A minibinder against a YdhG-like domain

The starting design is a helical, 65-residue minibinder that lays its second helix across strands and loops of its target, a YdhG-like domain-containing protein from the Terrabacteria group. Every structure and effect described here comes from computer prediction, not measurement.

Target sequence: MASILTAWICGPSPNSPAPSITHTIHADKLPCMTANAISAHLNQFTGMQRKALNALRAAIAQELPTARLVIKYGIPTFVVAGVPLIGFSGYKNHNSIFPYGGLVAGLLAKDLARYSQTKGSLHFPVDTIFPKPLLKRLLRQKLTQINSTFPNRKGEYLELYGNGIVKAQGRYRAAKMHGDWVWHRKDGSRLRSGAFIAGKQVGIWITYDRTGKPYKKTNFGP

Starting binder: MRLRDILREFVKEFPKGIDKAEALPALAITIDFDPENARAAKEVYDKVKKMSEEEAEEFLRRNYG

Near one end of helix 2, binder E22 hydrogen bonds to target H94, S96, S121 and H123. Further along, binder P25, A28, I29 and F33 cover a largely aromatic surface formed by target Y73, I75, F98 and Y100, and binder D32 hydrogen bonds to that same Y73. Binder E13, F14 and P15 lean on the target loop around T118, while binder D34 forms a salt bridge with target K119.

Step 1. The mutation is F to I at position 33, in helix 2, where the ring rests against target Y73, Y100 and G101. Placed in the starting design, our first reference, it leaves predicted binding about where it was and is not kept. The binder docks differently, with I33 against target Y91 and F98, so this says little about whether isoleucine fits the original site.

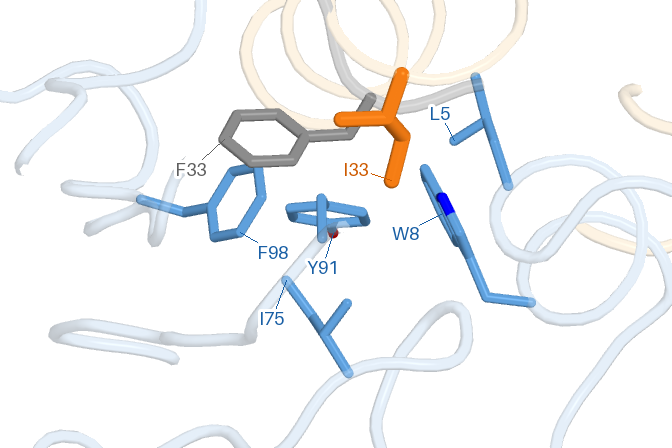
F to I at position 33, with the old binder laid onto the new pose, the old side chain in gray, the new in orange, and target residues including I75, Y91 and F98 in blue. The close-ups each come from a single predicted structure, whose polar contacts are dashed; only those that persist from model to model count as bonds in the text.

Step 2. A to M at position 26 lengthens a helix 2 residue that only grazes target F98. Think of it as neutral for predicted binding; the reference stands. The methionine does settle against target F98, but the pose shifts, and that adjustment may offset the added contact.

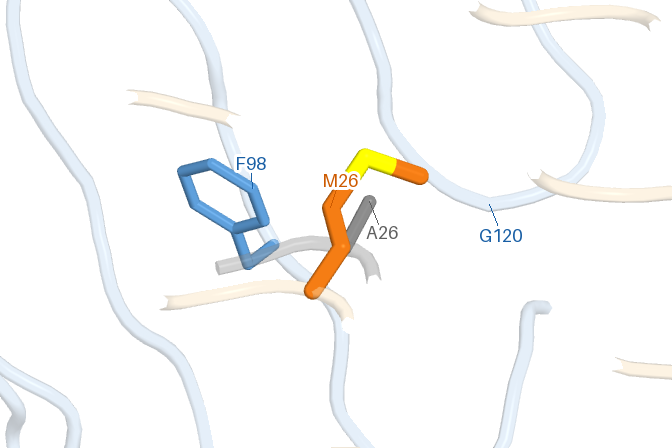
A to M at position 26, with target F98 and G120.

Step 3. Binder D32 lies against target Y73 and hydrogen bonds to it. If you mutate D to L at position 32, predicted binding goes down, so the aspartate stays. The variant has no reliable placement on the target. Leucine is similar in size but its side chain cannot hydrogen bond, which plausibly accounts for the loss.

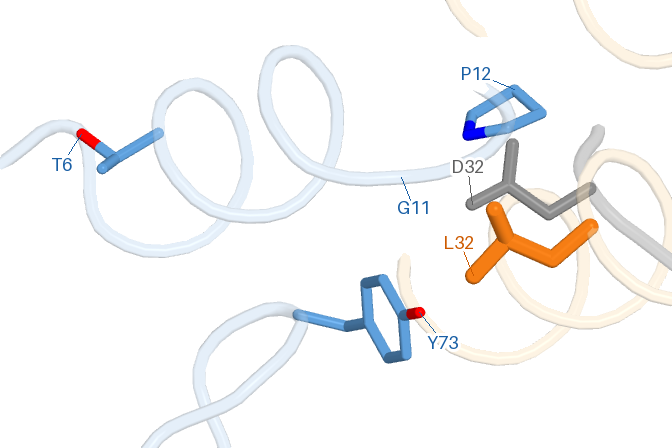
D to L at position 32, with target T6, G11, P12 and Y73.

Step 4. D to S at position 19 comes with I to M at position 29. Binder D19, in the loop before helix 2, brushes target Y91 and K92, while I29 nestles among target Y73, F98 and Y100. The computed effect on binding is strongly unfavorable, and both are dropped. No dependable pose emerges. Flexible methionine may fit the aromatic surface less well than branched isoleucine, but either mutation could be responsible.

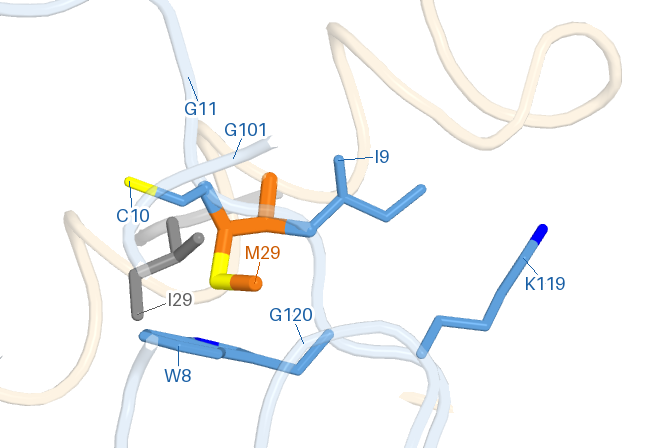
I to M at position 29, with target residues including G101, K119 and G120.

Step 5. I to R at position 29 alters the same aromatic contact, alongside N to D at position 37, a helix 3 residue just within reach of target K119. This variant's affinity is estimated to be lower than that of the reference, which stands. Its placement is uncertain. Burying a charge where isoleucine sat could be costly, though the two mutations cannot be separated.

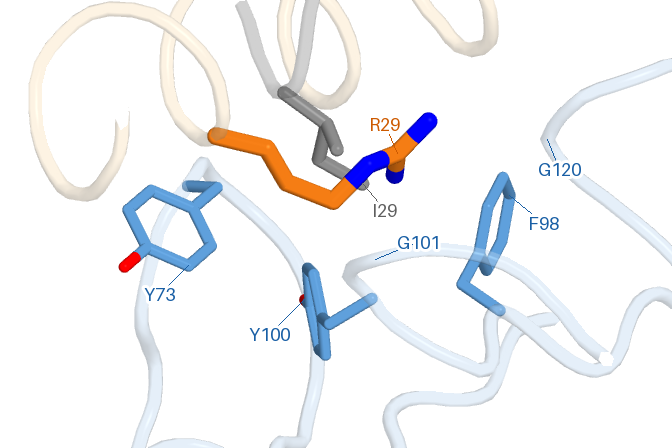
I to R at position 29, with target residues including Y73, F98 and Y100.

Step 6. D to E at position 19 and D to T at position 32 replace the aspartates beside target Y91 and Y73, respectively. Modelled binding trails the reference by a wide margin, and neither is retained. The complex has no well-defined arrangement. Threonine may not reproduce the hydrogen bond to target Y73, but the longer acid at binder position 19 could also contribute.

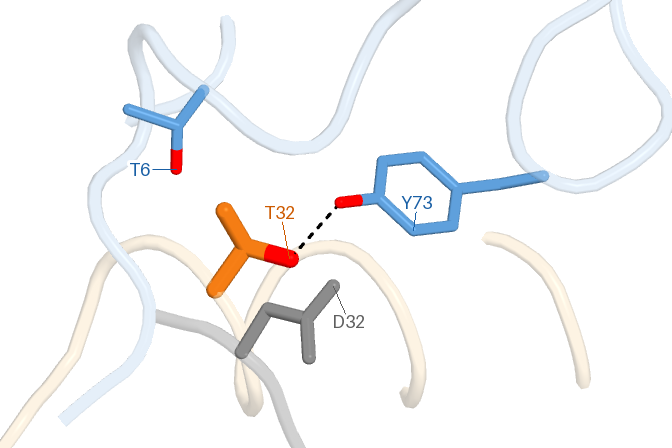
D to T at position 32, with target T6 and Y73.

Step 7. D to I at position 19 changes only the loop residue that skims target Y91 and K92. Placed in the reference, it shifts predicted binding sharply for the worse and is discarded. No convincing pose remains. The aspartate's light contacts do not explain so large a loss; it may instead help shape the turn into helix 2, as aspartates often do.

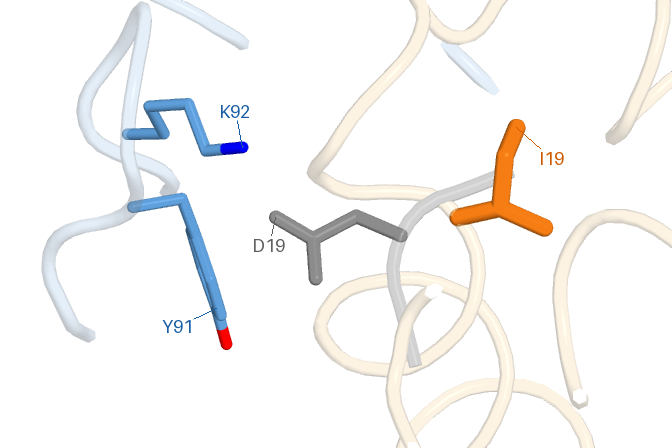
D to I at position 19, laid onto the earlier design's pose, with target Y91 and K92.

Step 8. A to L at position 26 replaces the alanine at the edge of target F98. Think of it as a large upgrade to predicted binding; this variant becomes the reference. The leucine itself only brushes target K119, but in helix 1, binder I6 now meets target K119 and binder F10 meets target T118. The benefit therefore looks indirect: branched leucine may seat the two helices against this loop in a way methionine does not.

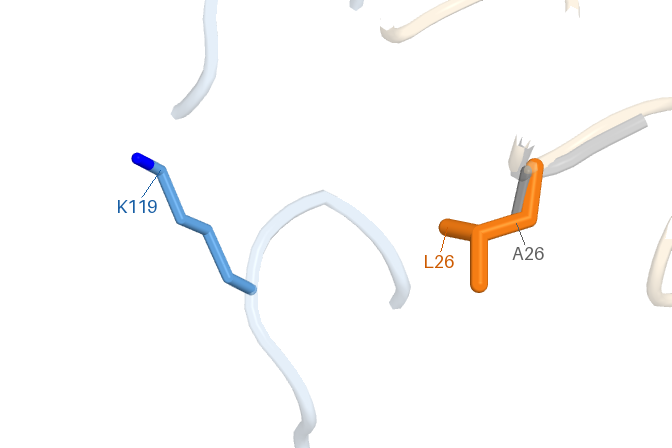
A to L at position 26, with target K119.

Step 9. Binder L26 has just that glancing contact with target K119. If you mutate L to K at position 26, expected binding goes down, and leucine is retained. The lysine lies against target F98 and hydrogen bonds to target T118 and S121, but the pose shifts and binder I6 and F10 lose their contacts. The new hydrogen bonds apparently do not repay the loss of helix 1 packing.

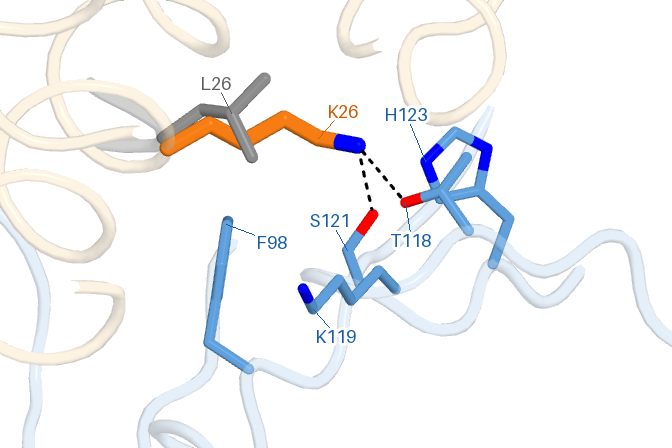
L to K at position 26, with target residues including F98, T118 and S121.

Step 10. D to S at position 32 shortens the partner of target Y73, while E to K at position 57 reverses a helix 4 charge with no consistent target contact. The computed effect on binding is very unfavorable, so the reference is unchanged. The binder cannot be placed with confidence. Serine may be too short to reach the tyrosine, although the distant charge reversal could also matter.

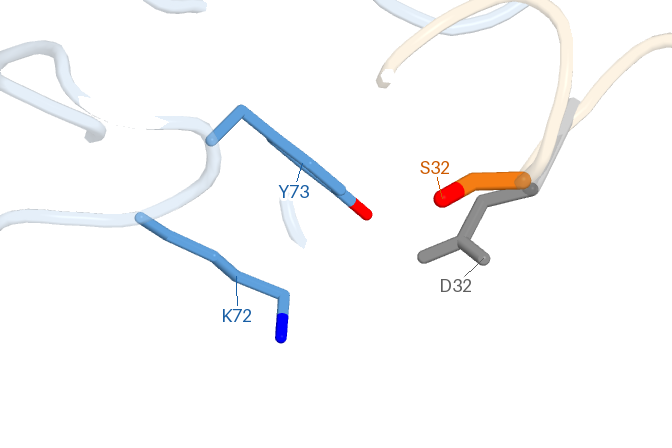
D to S at position 32, laid onto the earlier design's pose, with target K72 and Y73.

Step 11. F to K at position 33 removes a ring that, in the reference, contacts target Y73, P84, Y100 and G101. The variant's affinity is estimated to be far lower, and phenylalanine stays. Lysine only skims the first three of these, and although binder P25 gains contact with target F98, the salt bridge from binder D34 to target K119 disappears. This patch seems to prefer a nonpolar partner.

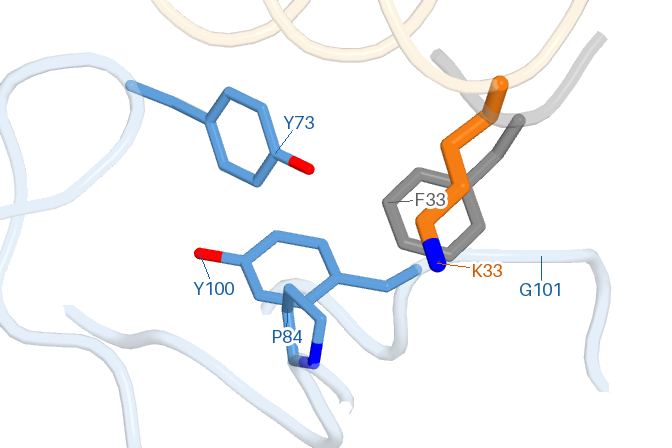
F to K at position 33, with target Y73, P84, Y100 and G101.

Step 12. E to F at position 22 replaces the glutamate that rests on target Y91 and hydrogen bonds to target H94 and S96. Predicted binding falls far behind the reference, and the mutation is dropped. There is no trustworthy pose to inspect, but a phenyl ring would probably crowd this polar site and leave its hydrogen bonding groups unpartnered.

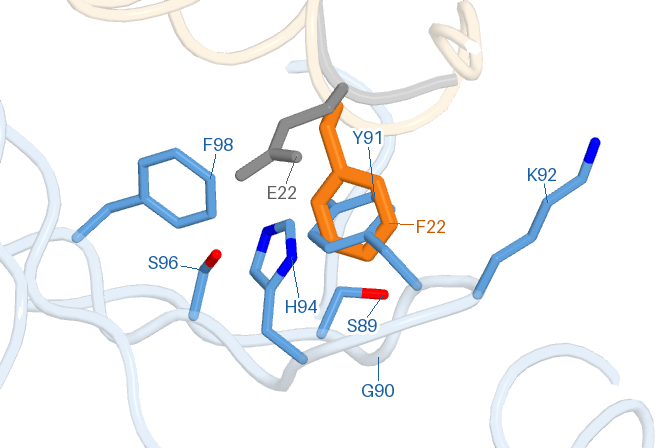
E to F at position 22, laid onto the earlier design's pose, with target residues including Y91, H94 and S96.

Step 13. I to W at position 6 enlarges the helix 1 residue against target K119, and D to E at position 32 lengthens the acid bonded to target Y73. Placed in the reference, the pair leaves modelled binding about where it was and is not carried forward. Binder E32 preserves the hydrogen bond and packing, while W6 finds no lasting contact. As the pose shifts, binder E13 gains hydrogen bonds to target T118 and the G120 backbone, and binder E22 reaches target F98, but binder F10 and F14 part from target T118 and H123. These changes may roughly cancel.

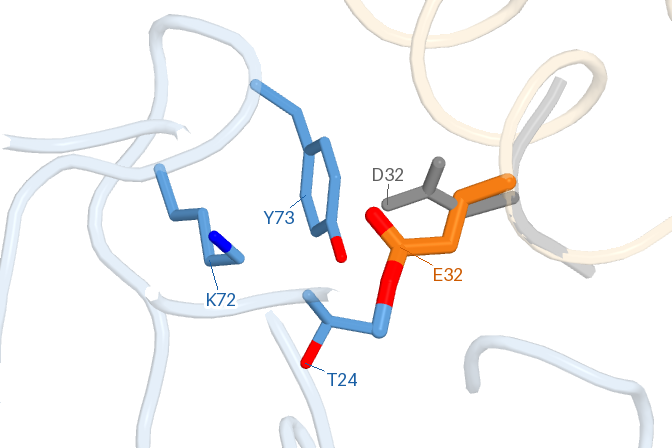
D to E at position 32, with target T24, K72 and Y73.

Step 14. E to Y at position 22 and F to M at position 33 alter both ends of helix 2: the acid bonded to target H94 and S96, and the ring beside target Y73 and Y100. Think of the pair as a major downgrade to predicted binding; neither is kept. The docking is unresolved. An aromatic at position 22 could be enough to explain this, as in step 12, so methionine's share is unknown.

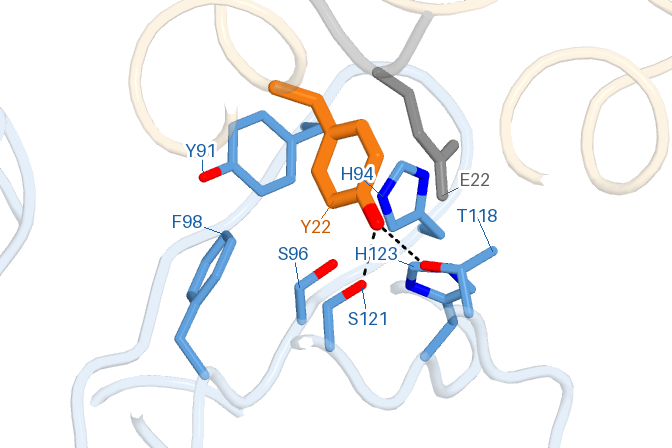
E to Y at position 22, with target residues including Y91, H94, S96 and H123.

Step 15. Binder F14, in the loop after helix 1, lies against target H94 and H123. If you mutate F to N at position 14, predicted binding goes up, and this becomes the reference. Asparagine scarcely reaches the histidines. The pose shifts, bringing binder D19 against target Y91 and binder E22 and P25 against target F98, while binder F10 leaves target T118. Removing the bulky ring may let helix 2 settle closer to the strands.

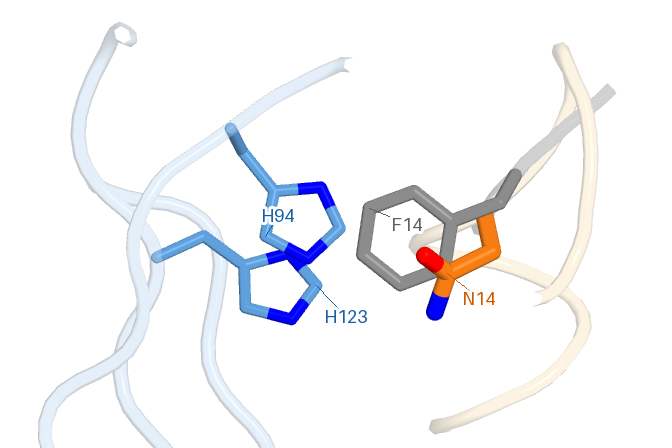
F to N at position 14, with target H94 and H123.

Step 16. E to M at position 13 changes a helix 1 residue lying against target S116 and T118, and P to T at position 25 changes a helix 2 residue over target I75 and F98. Predicted binding surpasses that of the reference, and both are kept. Binder M13 spans target S116, Q117, T118 and H123, while T25 retains the proline's contacts and hydrogen bonds to the backbone of target Y73. Binder I6 gains a backbone hydrogen bond to target T118 and binder E22 meets target H123, though binder A21 leaves target Y91. Broader packing, new hydrogen bonds and removing a helical proline could all help, but neither mutation can be credited alone.

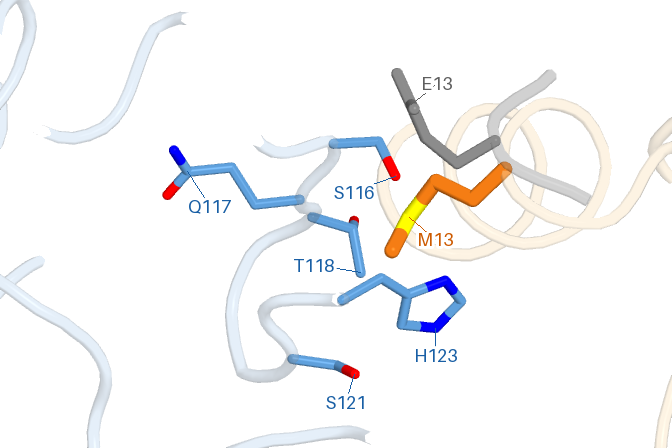
E to M at position 13, with target S116, Q117, T118, S121 and H123.

The best design overall carries M13, N14, T25 and L26. It is predicted to bind far better than the start, with a confidently modelled interface.

Final binder: MRLRDILREFVKMNPKGIDKAEALTLLAITIDFDPENARAAKEVYDKVKKMSEEEAEEFLRRNYG

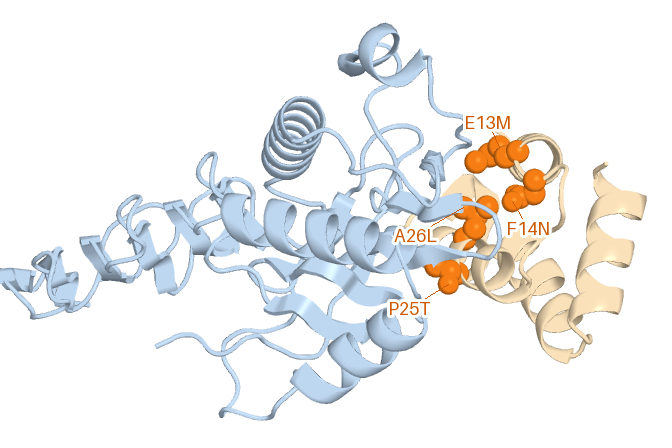
The final complex, with the target in pale blue, the binder in pale orange and side chains that differ from the start as orange spheres.

For this target, the predictions favor a helix with a nonpolar face flanked by two acids. Binder E22 supplies hydrogen bonds to target H94, S96 and H123, and a carboxylate at binder position 32 engages target Y73, with glutamate apparently tolerated in place of aspartate. Hydrophobic binder I29 and F33 cover the surface around target Y73, F98 and Y100. The predictions also favor aspartate at binder position 19, leucine at 26 and asparagine over phenylalanine at 14, probably for how they seat the binder. Methionine at 13 and threonine at 25 are favored as a pair.

The binder substitutions to avoid are an aromatic at 22, isoleucine at 19, leucine at 32, and lysine in place of L26 or F33. Other replacements at 19, methionine or arginine at 29, and serine or threonine at 32 also look unfavorable, though that evidence comes only from paired mutations.